Designing a nanobody against a DUF3768 domain-containing protein

The site on this bacterial DUF3768 domain-containing protein poses a problem of mixed chemistry. Aromatic rings and prolines lie among charged side chains and exposed backbone, so a binder must cover nonpolar surface while finding partners for the polar groups it takes out of water. All structures and binding effects described here came from a computational prediction, and none from an experiment.

Target sequence: MLTTHNPAKIAALNDAARKSFSGCRVYMTPGVQALYQTQAIAARVQAYDDFNQRNDPYGEHDFGSFEFCGETIFWKIEYYDLDFQMHSLDPSDPDITARVLTIMLGHEY

Starting nanobody: QLQLVESGGGLVQAGGSMRLSCAASRNVDIDIMGWHRQAPGKQRELVAKIHGKWIAYADSVKGRFTISRDNTKNTVYLQMNSLKVEDTAVYYCAAKGKGYADFYWGQGTQVTVSS

This is the structural model for those sequences.
């Protein structure tokens, strides 16, 4: 299925999911959990706003990184169909897209 | 380090076709690949991207351009058909490797469409 890129709608859906942890499944990797700072890390992910042309050239707000206590933390939103069988065919359509937000250490990505 | 090499640009007559290629470093797992373009005096804009099975196009090229990927060669292609003078631009390959925070860009290849 071919879609027109709608970055504003995708970014709005991704921002809403990231900021609230609602409308997505949220996972923290074992490495992140082992830092014993999950609430602080989650807050930094929810407040993240450092998008630019180098890290977000499509304007989707689906990926970011920051430094936390000497570690590089990555977060990423991935788009699946509702049955988690394959990637979504249109991330701008929440009726066919399930979002997964993963928070991980740099070496786990 | 992720490196990108574009090829295939040049001069083509309006209504014609052209195929661009972009090869990424073999030792990097590529997460996302795509094409952007920059016409004289304009900002760089998305042309097409592949992210998994999701393929998206700028509205101005949908139906005329086709992006595809050969994962065995870490290579993305852009087949451009029904070319118009307004498609004239420098075309840039962009890719993000797993484990990298930023997208990496090729040096660009000139596409000139003459009437």
């Amino acid at each position: 299925m071919l879609t027109t890129h709608n970055p504003a709608k995708i970014a709005a859906l991704n921002d809403a999911a990231r900021k609230s942890f609602s409308g997505c499944r949220v996972y923290m990797t074992p490495g992140v959990q082992a830092l014993y700072q999950t609430q602080a890390i989650a807050a930094r992910v929810q407040a993240y706003d450092d998008f630019n042309q180098r890290n977000d050239p499509y304007g989707e707000h689906d990926f970011g990184s920051f430094e936390f206590c000497g570690e590089t933390i990555f977060w990423k939103i991935e788009y699946y169909d509702l049955d988690f069988q394959m990637h979504s065919l249109d991330p701008s359509d929440p009726d066919i897209t399930a979002r997964v937000l993963t928070i991980m250490l740099g070496h786990e990505y | 380090q992720l490196q990108l090499v574009e090829s295939g640009g040049g001069l083509v007559q309006a209504g014609g076709s052209m195929r661009l290629s972009c090869a990424a470093s073999r030792n990097v797992d590529i997460d996302i690949m795509g094409w952007h373009r920059q016409a004289p005096g304009k900002q760089r804009e998305l042309v097409a991207k592949i992210h998994g099975k999701w393929i998206a196009y700028a509205d101005s090229v949908k139906g005329r351009f086709t992006i595809s990927r050969d994962n065995t060669k870490n290579t993305v292609y852009l087949q451009m058909n029904s070319l118009k003078v307004e498609d004239t631009a420098v075309y840039y390959c962009a890719a993000k490797g797993k484990g990298y925070a930023d997208f990496y860009w090729g040096q660009g290849t000139q596409v000139t469409v003459s009437s």

Residues are numbered sequentially along each chain, without an antibody numbering scheme. In the starting model, binder residues I32, H36, L46, K49 and F103 gathered around target Y58. Of the nanobody's three binding loops, CDR1 reached target Y109, CDR2 ran along the target's N-terminal strand, and CDR3 met target R54, P57 and F63. Each variant was made from, and compared with, the best design up to that point, called the working design.

K96→R, in CDR3, was predicted to bind more tightly. Lysine and arginine both rested against target F63 and hydrogen-bonded to target Y109, while binder W54 and K62 lost some packing elsewhere. Arginine's flat, charged end may suit aromatic neighbours better, although the contacts did not establish a cause. This variant became the working design.

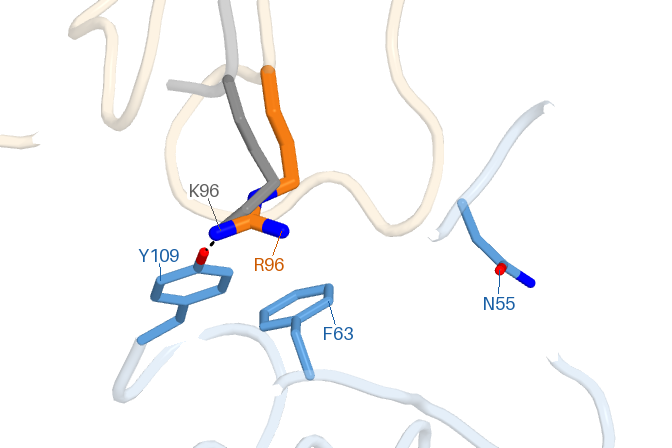
K96→R, with the old side chain in gray, the new one in orange, and target N55, F63 and Y109 in blue. Dashes in these pictures mark polar contacts in a single prediction; the text follows the consensus of the predictions, so the two can differ.

Combining W54→Y in CDR2 with Y100→V and F103→Y in CDR3 gave a variant predicted to bind much more weakly. Binder W54 had touched target P91, Y100 had grazed target F63, F74 and Y109, and F103 had lain against target N55, P57 and Y58. The variant could not be placed reliably on the target, and the loss could not be assigned to any one mutation.

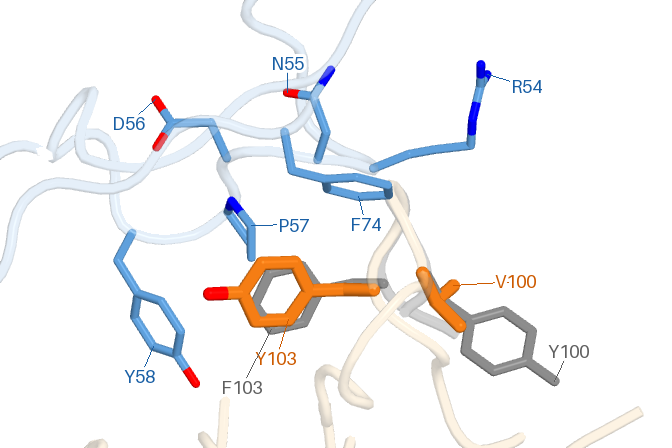
F103→Y and Y100→V, with target R54, N55, P57, Y58 and F74.

With G97→V, in CDR3, predicted binding was about the same. Glycine had no lasting contact, and valine only brushed target Y109. Binder R96 gained a salt bridge to target D62, and binder K62 touched target T3 again, but these brought no net benefit. The working design kept its glycine.

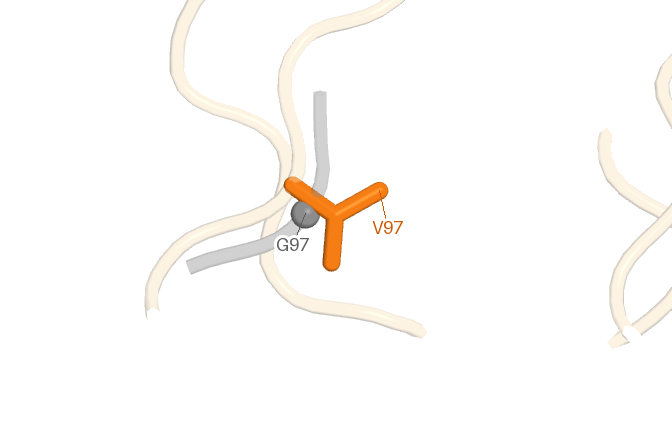
G97→V, with no target residue near enough to be drawn.

The CDR3 mutations Y100→W, D102→G and F103→G together made predicted binding far weaker. The glycines removed the acid that had paired with target R54 and the ring that had covered target P57 and Y58, and they probably loosened the loop too. No dependable complex emerged, and their effect could not be separated from that of the tryptophan.

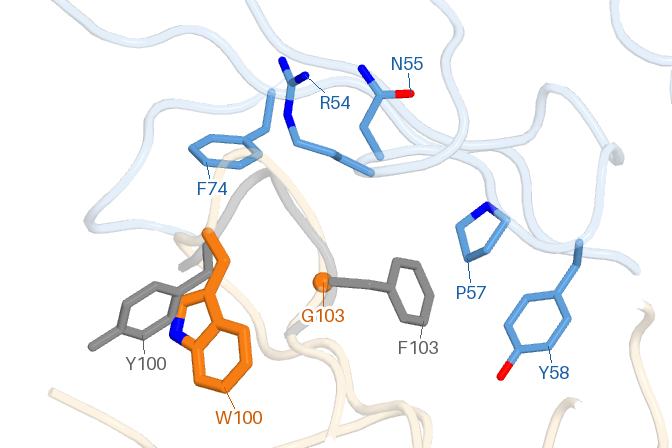
F103→G and Y100→W, overlaid on the earlier design's pose, with target R54, N55, P57, Y58 and F74.

A variant carrying I55→K in CDR2 and A94→L and G99→W in CDR3 was predicted to bind much more weakly. The original residues had made only glancing contacts: I55 with target T3, A94 with target Y58, and G99 with target F74, G106 and Y109. A light contact need not mean spare room, and the larger side chains may have crowded the interface or reshaped the loop. Without a trustworthy model of the complex, that remained a guess.

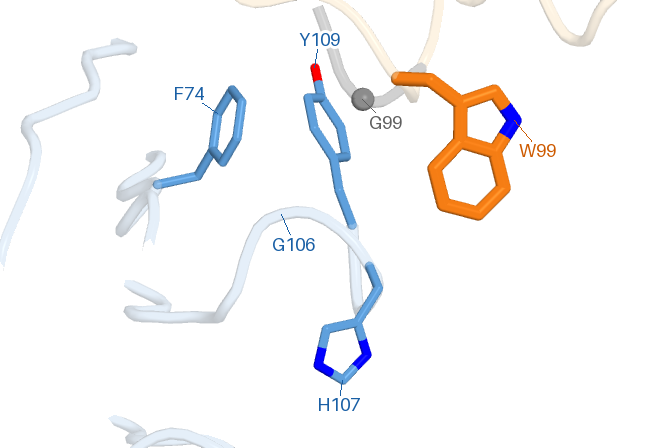
G99→W, overlaid on the earlier design's pose, with target F74, G106, H107 and Y109.

After H51→Q, in CDR2, the nanobody was predicted to bind more tightly. Neither histidine nor glutamine touched the target consistently, so the contacts did not explain the gain. Q51 joined R96 in the working design.

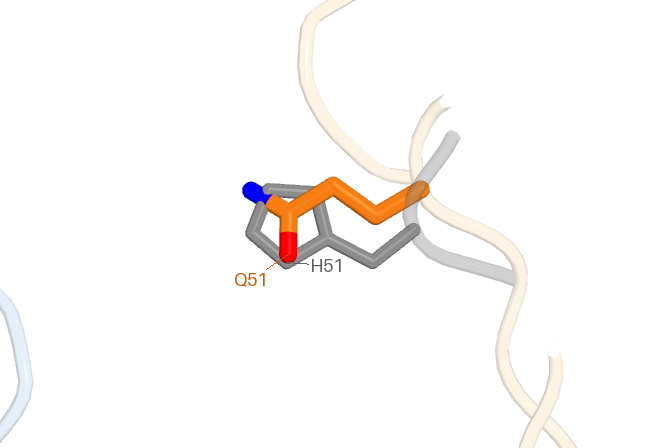
H51→Q, with no target residue close enough to appear.

F103→Q, in CDR3, was predicted to bind far more weakly. Phenylalanine had packed against target N55, P57 and Y58 while its backbone hydrogen-bonded to that of target R54. Glutamine still touched P57 and formed a hydrogen bond to Y58, but lost the backbone bond and the other packing. Binder D31 and R96 also lost contacts with target Y109, though binder W54 gained packing elsewhere. A polar amide seemed a poor substitute for a nonpolar group beside the target's proline and tyrosine.

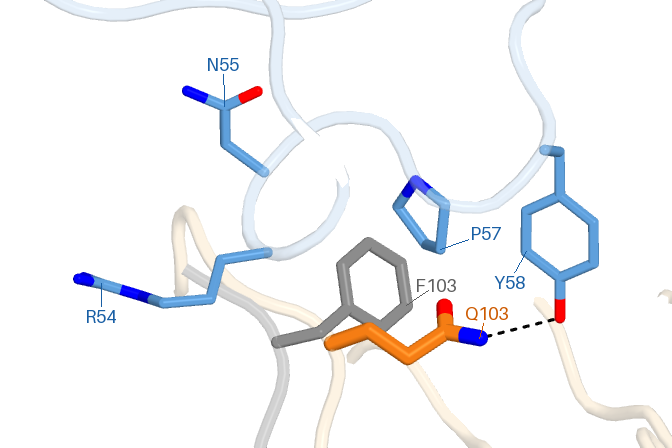
F103→Q beside target R54, N55, P57 and Y58.

Y100→S, in the same loop, also gave much weaker predicted binding. Both side chains only skimmed target F63, F74 and Y109, so direct contacts said little about why. Binder W54 again gained packing, while D31 lost its packing against target Y109 and R96 lost its hydrogen bond there. The binder's tyrosine may have helped to hold CDR3 and its neighbours in shape.

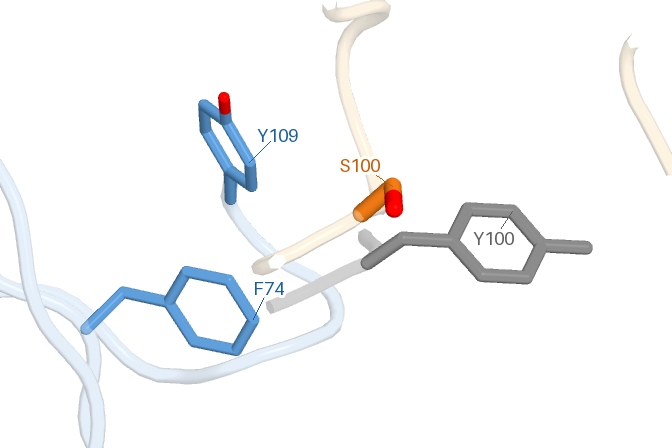
Y100→S, shown with target F74 and Y109.

With W54→E, in CDR2, the binder was expected to bind more weakly. In this working design the tryptophan lay against target H87, and glutamate did the same. An unchanged partner can hide a large chemical change, however. Glutamate offers much less nonpolar surface and is costly to remove from water, which may account for the loss.

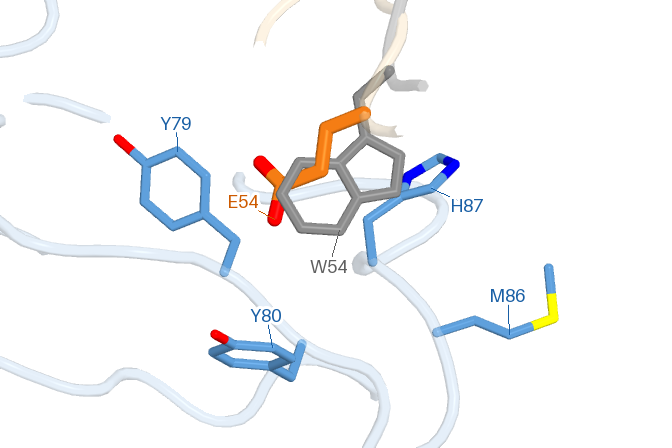
W54→E, shown with target Y79, Y80, M86 and H87.

The CDR3 variant K98→Q was predicted to bind much more weakly. Glutamine preserved lysine's packing against target Y109 and added a hydrogen bond to that residue's backbone. Binder W54 gained contacts too, while binder D31 lost its packing against Y109. Since Y109 ends the target chain, lysine's positive charge may have complemented the terminal carboxylate, although no such salt bridge was seen.

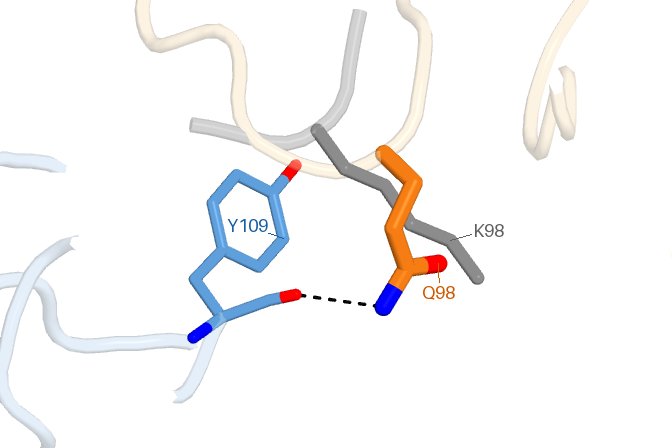
K98→Q next to target Y109.

D102→E, in CDR3, left predicted binding essentially unchanged. Either acid lay against target R54 and formed a salt bridge with it, suggesting that this pairing could absorb an extra methylene group. The working design retained aspartate.

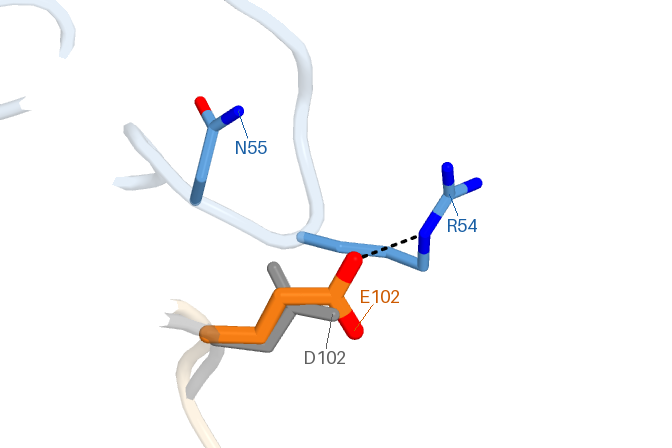
D102→E next to target R54 and N55.

Changing all three loops, with D31→S, Y57→D and F103→Y, produced a variant predicted to bind more weakly. Serine gave up the hydrogen bond and packing between D31 and target Y109. Binder D57 still touched target L2 and paired with the backbone of target T3, and now with that of H5 as well. Binder Y103 stayed against target P57 and Y58 but lost target N55 and the backbone bond to target R54. Contacts gained along the target's N-terminus apparently did not offset the losses, though no mutation could be singled out.

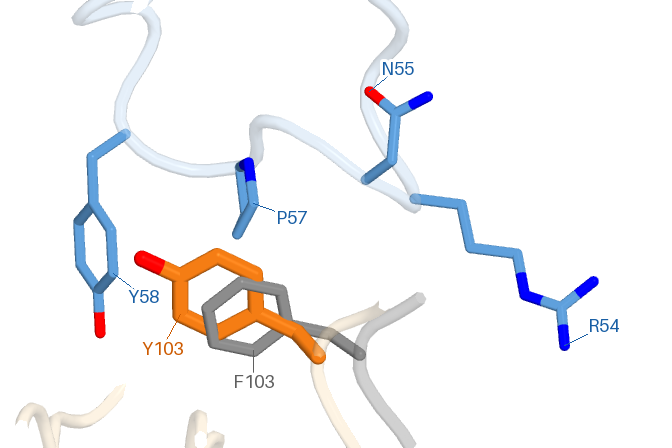
F103→Y among target R54, N55, P57 and Y58.

I32→V, in CDR1, weakened predicted binding. Both residues packed against target Y58, but valine is smaller by a carbon and probably covered the ring less fully. Binder W54 also shifted from target H87 toward H5, I10 and E60, so the effect may not have been purely local.

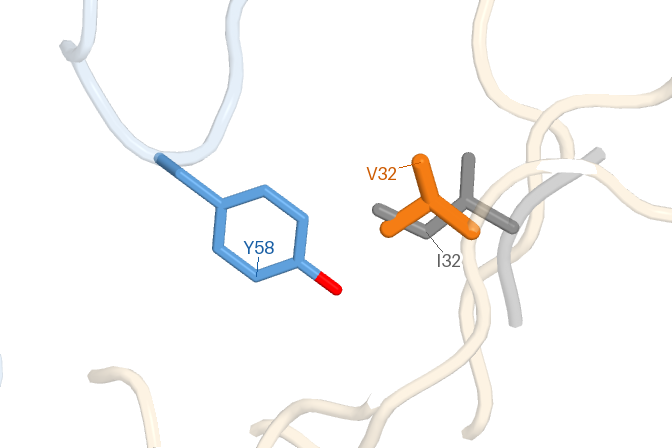
I32→V beside target Y58.

The F103→M variant was predicted to bind more weakly. Methionine maintained the CDR3 backbone bond to target R54 and the packing against target P57 and Y58, losing only target N55. It cost less than glutamine had, consistent with a preference for nonpolar side chains here. Its flexibility may have made it a less settled fit than phenylalanine.

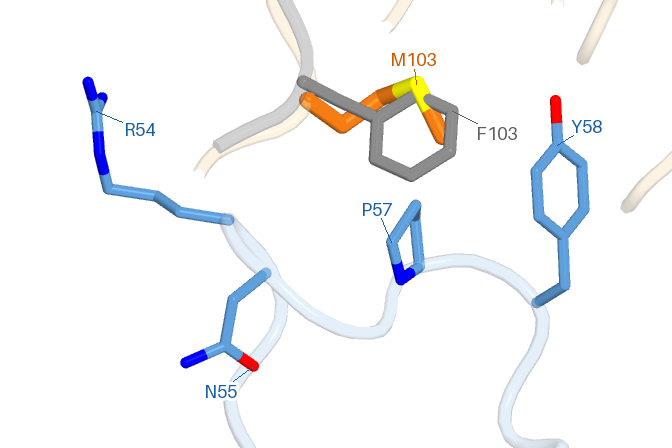
F103→M, shown with target R54, N55, P57 and Y58.

K53→G and Y57→R in CDR2, together with G97→I in CDR3, gave a variant predicted to bind more tightly. The new residues made little contact themselves. G53 brushed target H87, where lysine had had no regular partner, and I97 grazed target Y109 as glycine had. R57 lay only loosely along target L2, T3 and H5, without tyrosine's packing or backbone bond.

The new interactions appeared elsewhere: binder D31 formed a salt bridge with target K76, Q51 hydrogen-bonded to target D62, and W54 settled against target H5. The mutations may have let the loops seat differently, but their separate contributions were unknown. All three were carried into the working design.

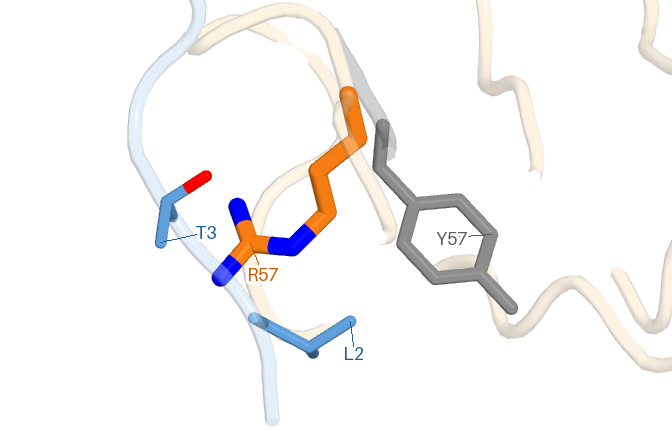
Y57→R alongside target L2 and T3.

With F103→V, the new working design was predicted to bind about as tightly as before. Valine kept the backbone bond to target R54 and the contact with target P57, but no longer reached target N55 or Y58. Binder R57 gained a backbone bond to target T3, while Q51 lost its bond to target D62. An aromatic ring was thus dispensable in this background, and losing N55 alone seemed an unlikely explanation for methionine's result. Phenylalanine stayed in the working design.

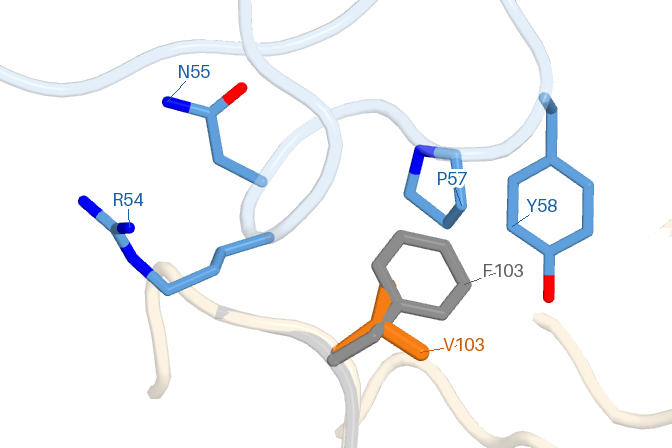
F103→V beside target R54, N55, P57 and Y58.

W54→T, in CDR2, was predicted to bind more weakly. By now the tryptophan spanned target H5, I10, E60, Y79 and P91. Threonine held on to P91 alone and added a hydrogen bond to the backbone of target S88. As with glutamate, a smaller polar side chain seemed unable to replace the broad indole ring.

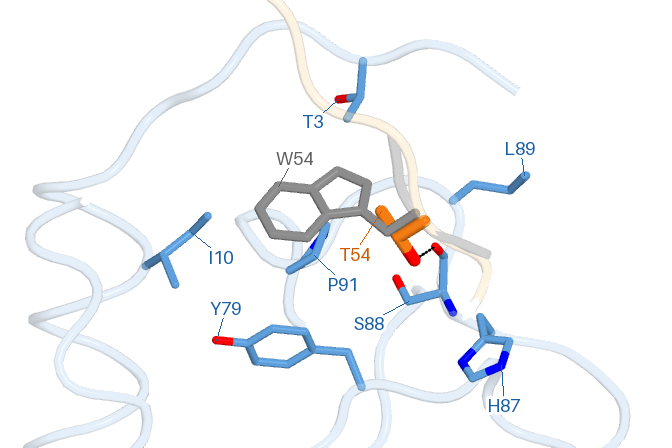
W54→T, with target T3, I10, Y79, H87, S88, L89 and P91.

Predicted binding became much weaker when D31→E in CDR1 was combined with G53→R and A56→D in CDR2. E31 preserved the links to target K76 and Y109, and R53 merely grazed target M1. Binder A56 had rested against target H5, whereas D56 brought a negative charge close to target E60. Binder Q51 also lost its bond to target D62, and W54 lost target H5 and I10. Repulsion between the acids was a plausible cause, but A56→D was not tested alone.

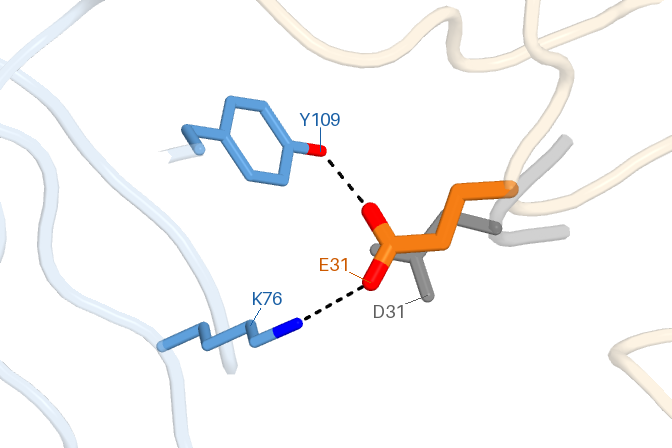
D31→E, shown with target K76 and Y109.

R96→W, in CDR3, was predicted to bind far more weakly. Arginine had paired with target D62 while lying against target F63, and the tryptophan variant found no convincing position on the target. Because lysine had also been accommodated here, the position appeared to suit a long, positively charged side chain better than a bulky neutral ring.

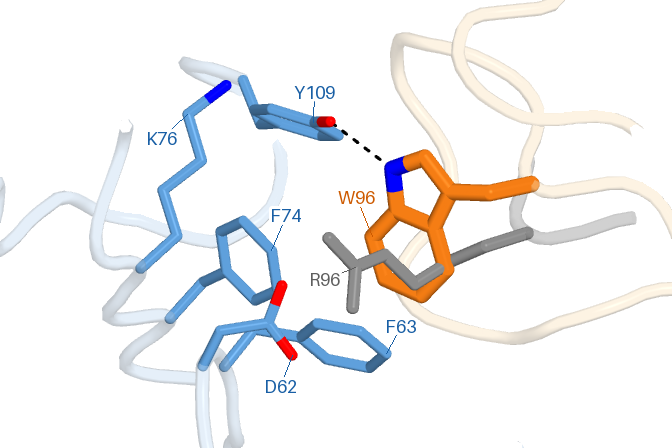
R96→W, with target D62, F63, F74, K76 and Y109.

The best design overall carried H51→Q, K53→G, Y57→R, K96→R and G97→I. It was predicted to bind much more tightly than the starting nanobody, and its interface was modelled with confidence.

Final nanobody: QLQLVESGGGLVQAGGSMRLSCAASRNVDIDIMGWHRQAPGKQRELVAKIQGGWIARADSVKGRFTISRDNTKNTVYLQMNSLKVEDTAVYYCAARIKGYADFYWGQGTQVTVSS

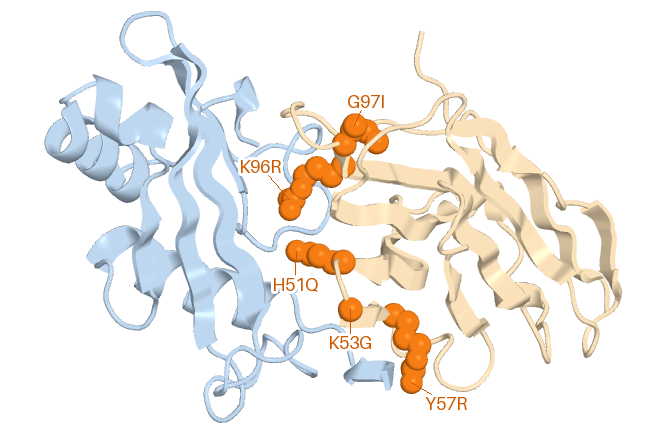
The whole final complex, with the target in pale blue, the binder in pale orange, and side chains that differ from the start as orange spheres.

For this target, the predictions favored nonpolar packing bordered by matched charges. Target P57 and Y58 formed the centre, covered by binder I32, H36, L46, K49, F103 and W105. Binder position 32 preferred isoleucine to valine. Position 103 did best with phenylalanine or, in the later background, valine, both of which preserved the backbone bond to target R54. Binder position 54 preferred tryptophan, which could stretch from target H5 and I10 to Y79 and P91.

Around that packing, the models favored arginine at binder position 96 for target D62 and F63, lysine at 98 beside target Y109, and either acid at 102 for target R54. Binder D31 paired with target K76, and binder K49 with target E60. Glutamine at 51, tyrosine at 100 and the combination of G53, R57 and I97 were also favored in the binder, despite modest direct contact. The predictions argued against glutamine or methionine at binder position 103, smaller polar residues at 54 or 100, removing the positive charge at 96 or 98 and, less certainly, placing an acid at 56 next to target E60.